# Reading mutations in a minibinder against a MaoC-like domain-containing protein

The target is a MaoC-like domain-containing protein from unclassified Candidatus Rokubacteria.

Target sequence: MPRYYFEDFKVGDAWVFGTWSLSKEEMLAFAREHDPQPIHADEAAAARTPFGGVIASGWQTTLRCIRMFVDGLMAETAGLASPGLDELRWHKPVRAGEVISARAEVIEVGESRSRPDRGRVHFLISGVDAGGEPVMSAKGFFFVARRPPAQP

Starting binder sequence: SFDPDDVVRTRGHTSEQTQRLAKLTARLSLRGREADVREIFARARAKEGSHSALLESIFAEFEPLA

Modelled complex:
């Protein structure tokens, strides 16, 4: 049974899910399979750019933060689906060995217009570096079931 | 492997306090202070109700170490 239902989310609720980092090997493997731009996948080519070396694919940084959001919150939530992200931003490069803290915040809650058994929870999900700056942020809605009525 | 008990849920606080906590945990981890990060998580997990006062005490104790 889920731990959290729609009524359990309020604007301003927030979580820190822990930290992650990437090895160079993890970055190269992901990029070669999913995002093989030379700045992500080719050390020699990346070294010749203003970045001076490989940087992580933004998709990989996003998936790291989303995984922690899922494991830390949504796996315990009566989630019904998400229509996707309404915003995704990659604010700054992430390099091998950098430590990123994953967080989320509820920025809006609302009724489902067509389905009274659920509501919509709008999350801001972000990765924050050791300087306190976001490296990645995403906004997205999740439909969440209302708590079932108590039975006598 | 991921451990759900390593998650800090906070409430009754500002978005600024949560951002400050995220920065603190990243800085502590970068310095190899994972035991301090785990202690912060344990305190937050044990706290019922609002975390606002707890977060201020965490900042006072741990920010100087970061």
């Amino acid at each position: 049974m889920p731990r959290y239902y729609f009524e359990d989310f309020k604007v301003g609720d927030a979580w820190v899910f822990g930290t992650w980092s990437l090895s160079k090997e993890e970055m190269l493997a992901f990029a070669r399979e999913h995002d093989p731009q030379p700045i992500h996948a080719d050390e020699a080519a990346a070294a010749r750019t203003p970045f001076g070396g490989v940087i992580a694919s933004g998709w990989q940084t996003t998936l790291r933060c989303i995984r922690m959001f899922v494991d830390g919150l949504m796996a315990e939530t009566a989630g019904l689906a998400s229509p996707g992200l309404d915003e995704l931003r990659w604010h700054k490069p992430v390099r091998a060995g950098e430590v990123i803290s994953a967080r989320a915040e509820v920025i809006e809650v609302g009724e489902s217009r067509s389905r009274p058994d659920r509501g919509r929870v709008h999350f801001l999900i972000s990765g924050v570096d050791a300087g306190g700056e976001p490296v990645m942020s995403a906004k997205g809605f999740f439909f969440v079931a209302r708590r079932p009525p108590a039975q006598p | 492997s991921f451990d759900p008990d390593d998650v800090v849920r906070t409430r009754g606080h500002t978005s600024e306090q949560t951002q400050r906590l995220a920065k603190l945990t990243a800085r502590l981890s970068l310095r190899g202070r994972e035991a301090d990060v785990r202690e912060i998580f344990a305190r937050a997990r044990a706290k019922e109700g609002s975390h606002s006062a707890l977060l201020e005490s965490i900042f006072a104790e741990f920010e100087p170490l970061a």

All structures and outcomes here are computed predictions, and none has been measured in the laboratory.

## Ala22His

Ala22, in the binder's first helix, rests against target Val128, and its backbone hydrogen-bonds to target Ser101. The histidine mutant scores below the start, which remains the working design. No reliable bound structure emerges, but an imidazole ring may be hard to fit where a methyl group sat.

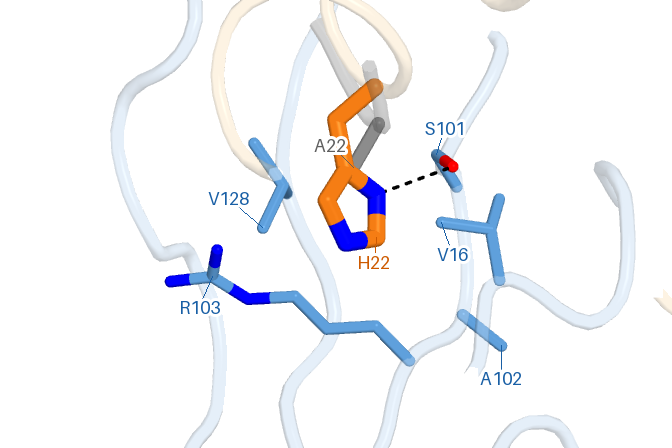
Ala22His near target Val16, Ser101, Arg103 and Val128, with the old side chain gray, the new one orange and target residues blue. Only one of the repeated predictions is pictured each time, with dashes for its possible hydrogen bonds; the text goes by what most predictions agree on, which may be fewer bonds.

## Ala22Glu + Phe41Ser

This mutant puts a charge beside target Val128 and removes the second-helix phenylalanine that lies on target Gly18. It is expected to be a weaker binder and is set aside. Its placement is uncertain, and either a partly buried carboxylate or the loss of aromatic packing could be responsible.

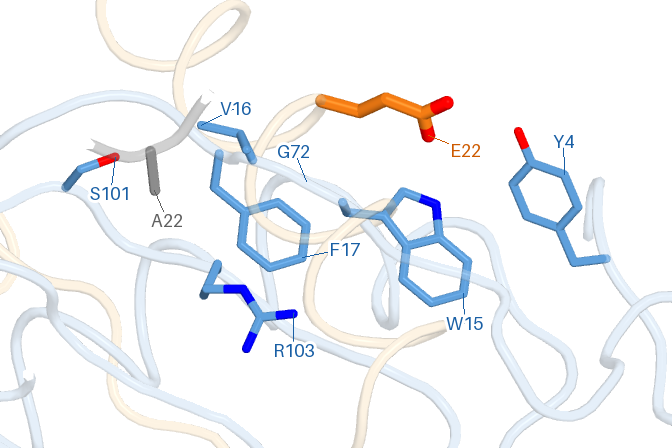
Ala22Glu, overlaid on the earlier design's pose, with target Val16, Ser101 and Arg103.

## Lys23Tyr

Binder Lys23 reaches from the first helix to target loop residues Gly131 and Gly132. With tyrosine here, the mutant scores below the working design. Its contacts cannot be assigned with confidence, though a rigid ring may follow this loop less easily than a flexible lysine.

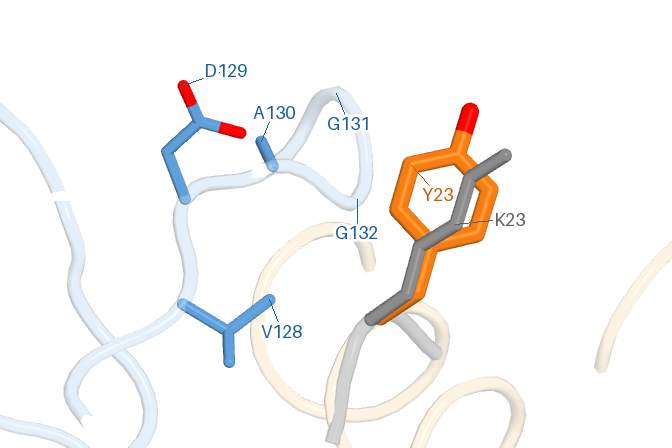
Lys23Tyr beside the target stretch from Val128 to Gly132.

## His13Tyr

His13, in a binder loop, only grazes target Gly12 and Ala14. The mutant scores about level with the working design and is not kept. Tyrosine just brushes target Gly12, while binder Arg11 gains a hydrogen bond to the backbone of target Asp8. Exchanging rings seems to matter little at so light a contact.

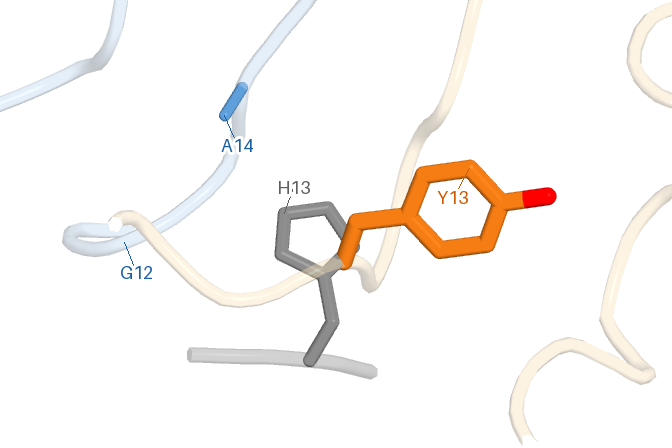
His13Tyr with target Gly12 and Ala14.

## Ser29Phe

Ser29, late in the binder's first helix, makes faint contact with target Thr19 and Val99. Phenylalanine is expected to give a weaker binder, so serine stays. The complex is not modelled reliably; perhaps a broad, stiff ring has no comfortable orientation here.

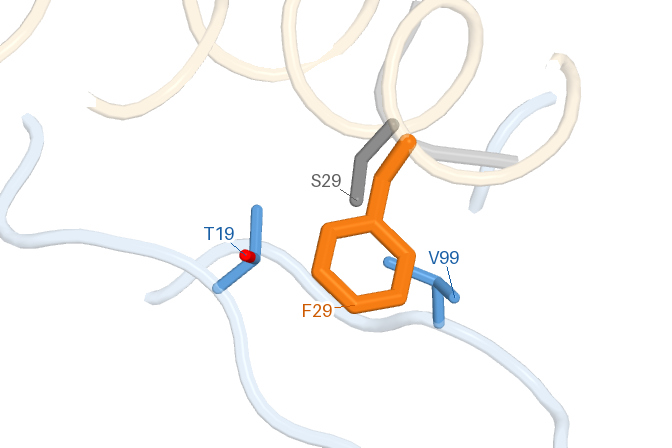
Ser29Phe with target Thr19 and Val99.

## Ser15Arg + Ala22Phe

Both mutations lie in the binder's first helix, where Ser15 hydrogen-bonds to target Glu105 and Ala22 meets target Val128. The pair scores below the working design and has no dependable binding mode. Arginine could in principle pair with glutamate, but either enlarged side chain might push the helix off the target.

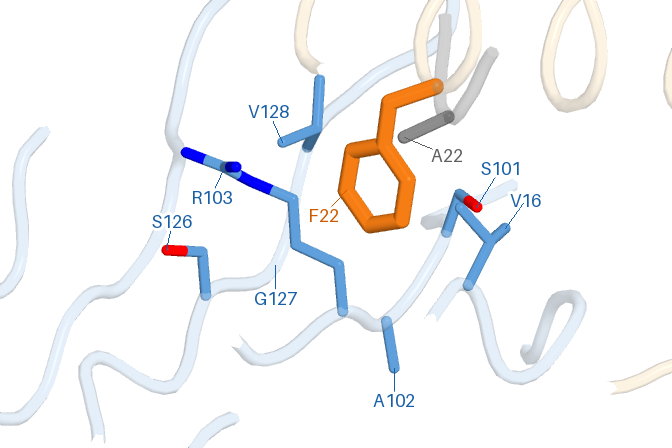
Ala22Phe among target Val16, Ser101, Arg103 and Val128.

## Ala22Ile

Here the binder alanine next to target Ser101 and Val128 becomes a branched hydrophobic residue. The result is expected to be a weaker binder, and alanine is retained. With the pose unresolved, one can only infer that the helix, as it sits in this design, has little room for extra bulk.

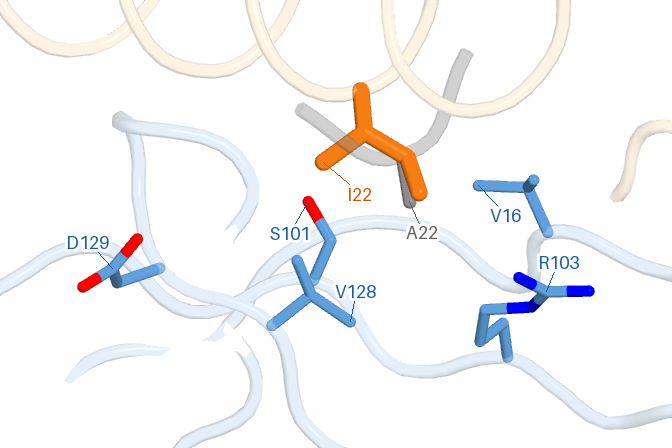
Ala22Ile with target Val16, Ser101, Arg103 and Val128.

## Phe2Ser + Ser15Tyr

Phe2, on the binder's first strand, lies against target Met68, Asp71 and Gly72, while binder Ser15 bonds to target Glu105. Changing both gives a mutant that scores below the working design. It cannot be placed with confidence. Lost packing at position 2 and crowding at position 15 are both plausible causes.

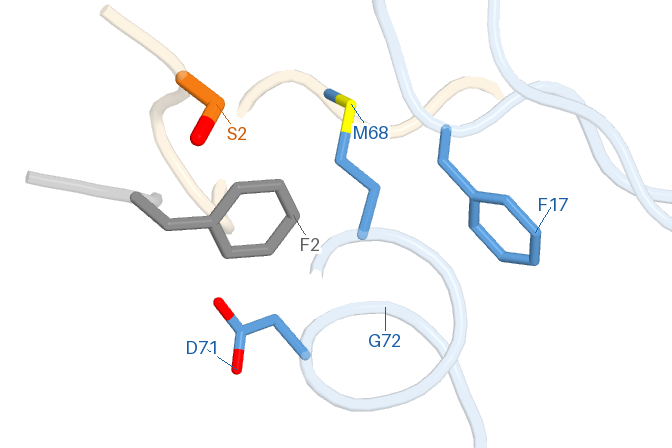
Phe2Ser, superimposed on the earlier design's pose, with target Phe17, Met68, Asp71 and Gly72.

## Thr10His + Ser29Trp

Thr10, on the binder's second strand, pairs backbone to backbone with target Ala14 and also hydrogen-bonds to that backbone through its side chain. Binder Ser29 skims target Thr19 and Val99. This mutant is expected to be a weaker binder and is dropped. No trustworthy structure results. Tryptophan may share phenylalanine's difficulty at position 29, though the histidine could also contribute.

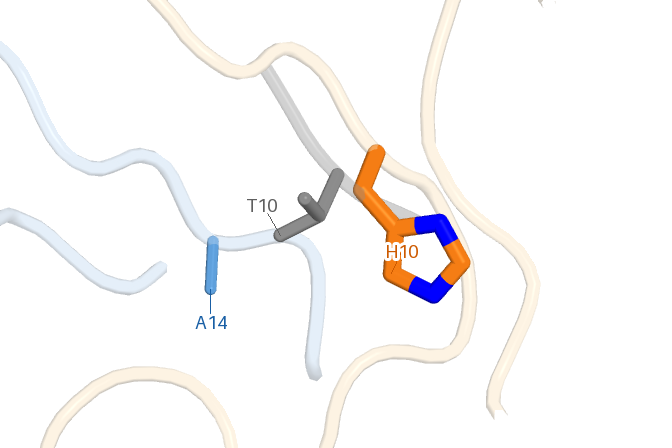
Thr10His beside target Ala14.

## Asp6Leu + Thr10Leu

Leucines replace binder Asp6, a loop residue scarcely reaching target Phe17 and Gly18, and binder Thr10, the partner of target Ala14. The mutant scores far above the working design and takes its place.

Leu6 forms a backbone hydrogen bond with target Gly18, and Leu10 keeps the backbone pairing with Ala14 despite losing the hydroxyl. Binder His13 gains a bond to the backbone of target Gly12, while binder Thr25 trades its bond to target Ser101 for packing against Gly18. Longer pairing along the target strand may explain the gain, but neither leucine is tested alone.

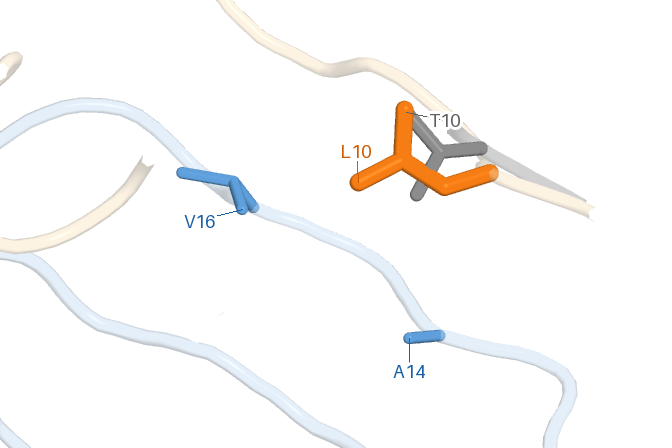
Thr10Leu with target Ala14 and Val16.

## Ser15His

In the new working design, binder Ser15 still hydrogen-bonds to target Glu105. Histidine is expected to make a weaker binder and is not adopted. It bonds to both Arg103 and Glu105 of the target, so the contacts do not explain the decline. An added hydrogen bond need not improve a design.

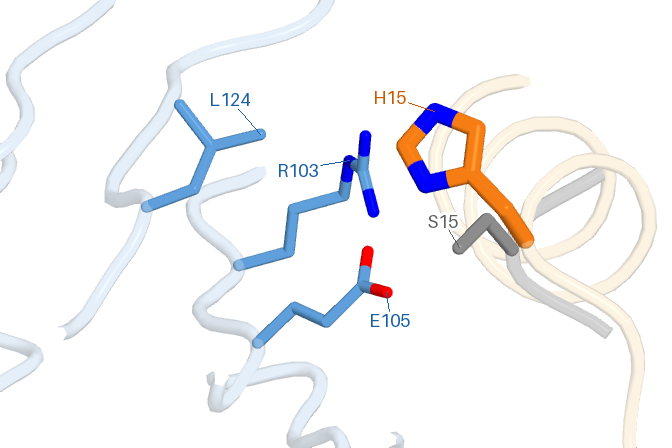
Ser15His with target Arg103, Glu105 and Leu124.

## Thr25Ile

Thr25, in the binder's first helix, sits against target Gly18 and Thr19. The isoleucine mutant scores above the working design and is carried forward. Ile25 only lightly contacts target Thr19 and Ser101, while binder Arg11 gains a salt bridge to target Asp13. Direct packing does not account for the gain; removing a partly buried hydroxyl or subtly repositioning the binder might.

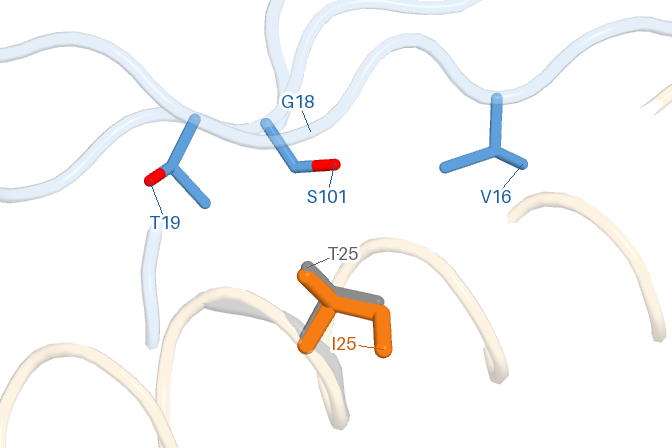
Thr25Ile with target Val16, Gly18, Thr19 and Ser101.

## Ile25Val

Valine trims a carbon from binder Ile25, which brushes target Thr19 and Ser101. The two versions score about the same, and isoleucine stays. Valine makes the same light contacts, suggesting that nonpolar character matters more here than exact length.

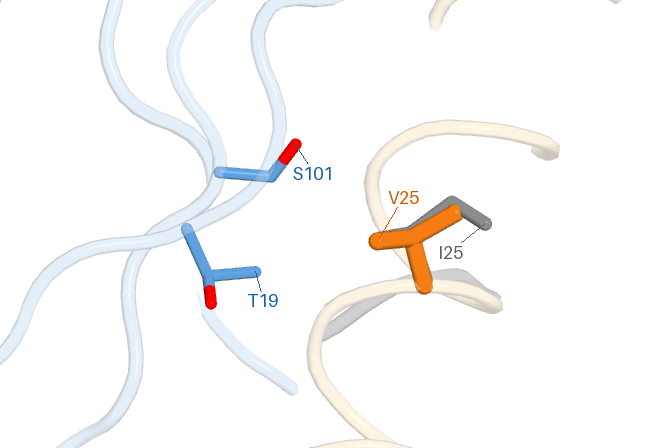
Ile25Val with target Thr19 and Ser101.

## Phe2Tyr + Leu30Ala

Binder Phe2 now rests on target Asp71 and Gly72, and Leu30 in the first helix meets target Val99. Predicted binding is essentially unchanged, so neither mutation is kept.

Tyr2 preserves the packing and adds a hydrogen bond to the backbone of target Asp71, and Ala30 still reaches Val99. However, binder Arg11 loses its salt bridge and binder Ala26 loses its packing against Val99. Small gains and losses may cancel.

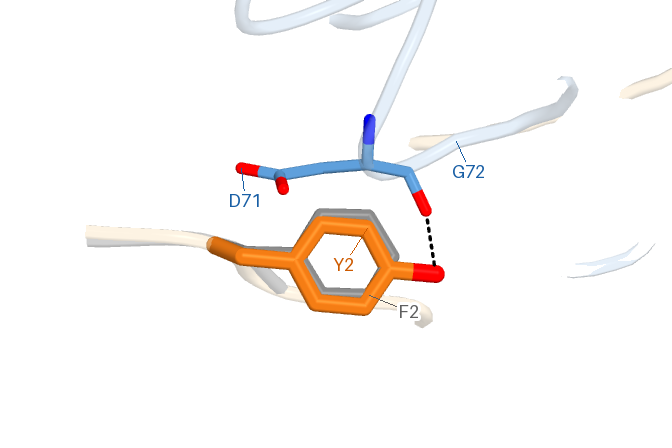
Phe2Tyr with target Asp71 and Gly72.

## Arg9Tyr

Arg9, on the binder's second strand, lies against target Tyr4 and Trp15, bonds to the backbone of target Asp8 and forms a salt bridge with target Asp13. The tyrosine mutant scores below the working design.

Tyr9 contacts Trp15 and hydrogen-bonds to Asp13, but gives up the charge pairing and the links to Tyr4 and Asp8. Binder His13 also loses its packing against Asp13, although binder Thr18 gains a bond to target Arg103. Arginine probably suits this site because it serves aromatic and acidic neighbours at once.

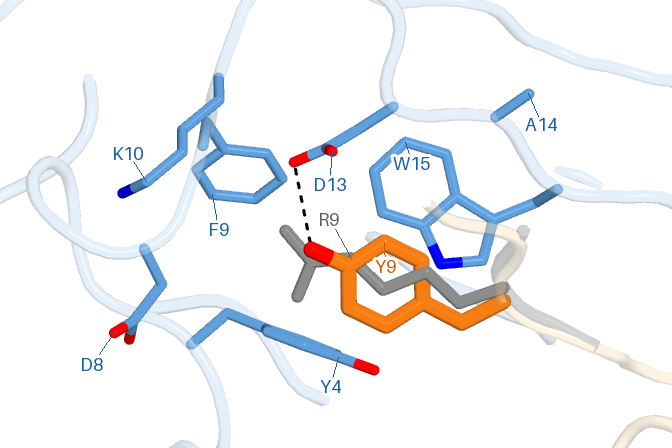
Arg9Tyr among target Tyr4, Asp8, Asp13 and Trp15.

## Arg11Met + Gln19His

Binder loop residue Arg11 pairs with target Asp13. Gln19, in the first helix, touches target Val128 and hydrogen-bonds to the backbone of target Gly132. The double mutant is expected to be a much weaker binder and is discarded. Its bound geometry is uncertain. Methionine cannot form a salt bridge and histidine may lack glutamine's reach, but their effects cannot be separated.

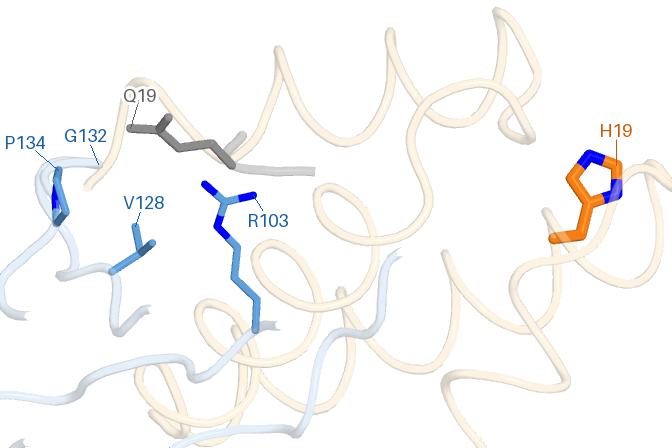
Gln19His, laid over the earlier design's pose, with target Arg103, Val128, Gly132 and Pro134.

## Thr18Ser + Ala22Ile

These binder residues are a helical turn apart, with Thr18 against target Ala14 and Ala22 against target Val128. The mutant scores on a par with the working design, which is retained.

Ser18 hydrogen-bonds to target Arg103. Ile22 nestles among target Val16, Arg103 and Val128, with a backbone bond to target Ser101. Meanwhile, binder Arg11, Ser15 and Gln19 lose their polar links to the target. Isoleucine was unfavorable in the starting design, so its tolerance here may come from the smaller Ser18 or from the mutations already adopted.

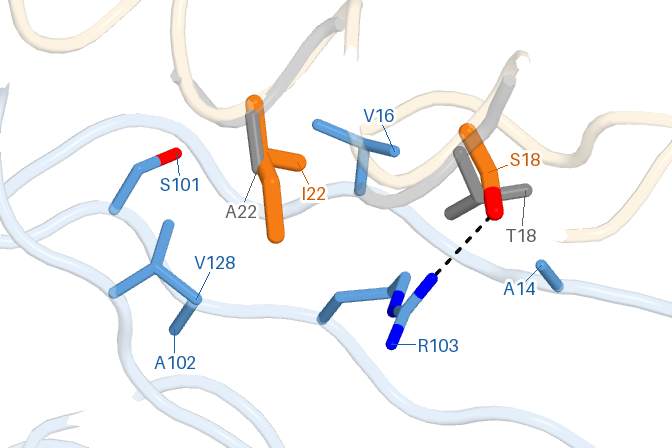
Thr18Ser + Ala22Ile with target Ala14, Val16, Ser101, Arg103 and Val128.

## His13Val + Ser29Met

Binder His13 now bonds to the backbone of target Gly12 and lies against target Asp13 and Ala14, while binder Ser29 hardly reaches target Thr19 and Val99. This mutant scores far above the working design, and both mutations are kept.

Met29 settles against Thr19, whereas Val13 only grazes Gly12 and Ala14. Binder Leu10 gains packing against Ala14, and binder Thr18 bonds to target Arg103. Flexible methionine may fill a space that rings cannot, and valine may let its neighbours settle closer, but the credit belongs to the pair.

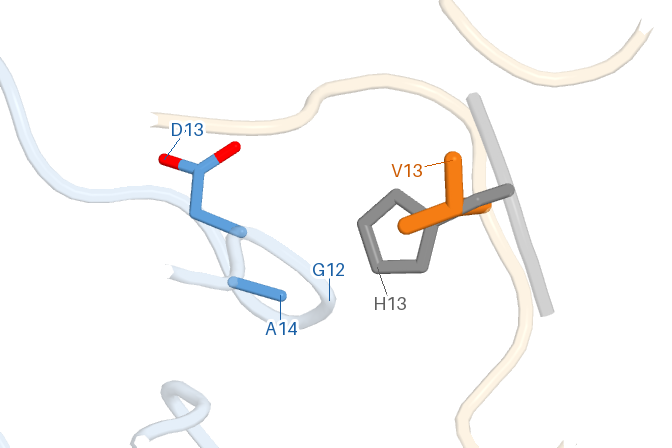
His13Val with target Gly12, Asp13 and Ala14.

## Asp6Leu + Thr10Leu + His13Val + Thr25Ile + Ser29Met

The best design of the series carries these five mutations and is expected to be a much stronger binder than the start, with a confidently modelled interface.

Final binder sequence: SFDPDLVVRLRGVTSEQTQRLAKLIARLMLRGREADVREIFARARAKEGSHSALLESIFAEFEPLA

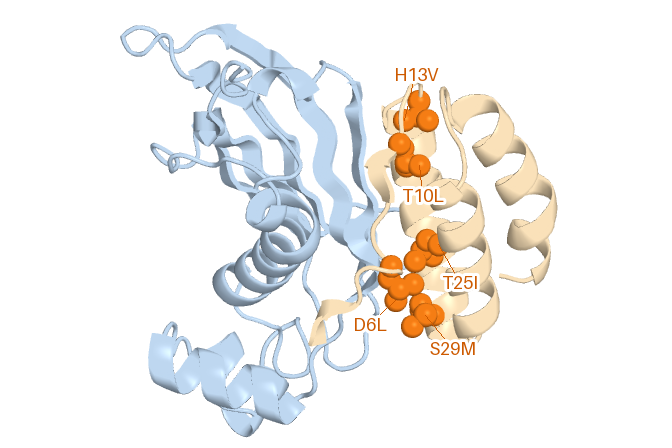
The whole final complex, with the target pale blue, the binder pale orange and side chains that differ from the start as orange spheres.

## What this target wants from a binder

The predictions favor backbone pairing of binder positions 6, 8 and 10 with target Gly18, Val16 and Ala14, with leucines at 6 and 10 as a favorable combination. They favor arginine at binder position 9, between the target's aromatic rings and Asp13, with binder Arg11 adding a salt bridge that some equally ranked mutants lack. An aromatic residue at binder position 2 covers target Asp71 and Gly72, while binder Val7 and Phe41 lie along target residues 16 to 18.

On the binder's first helix, the favored pattern is a small serine at 15 facing target Glu105, a hydroxyl at 18 facing Arg103, and glutamine and lysine at 19 and 23 against the target's glycine loop. Alanine is the safest choice at binder position 22, and isoleucine or valine suits 25. Methionine at 29 does well together with valine at loop position 13.

The predictions argue against tyrosine at binder positions 9 or 23, large residues at 15, aromatic rings at 29, and combining Arg11Met with Gln19His. Added bulk at 22 is at best neutral in these mutants and should be judged afresh in each background.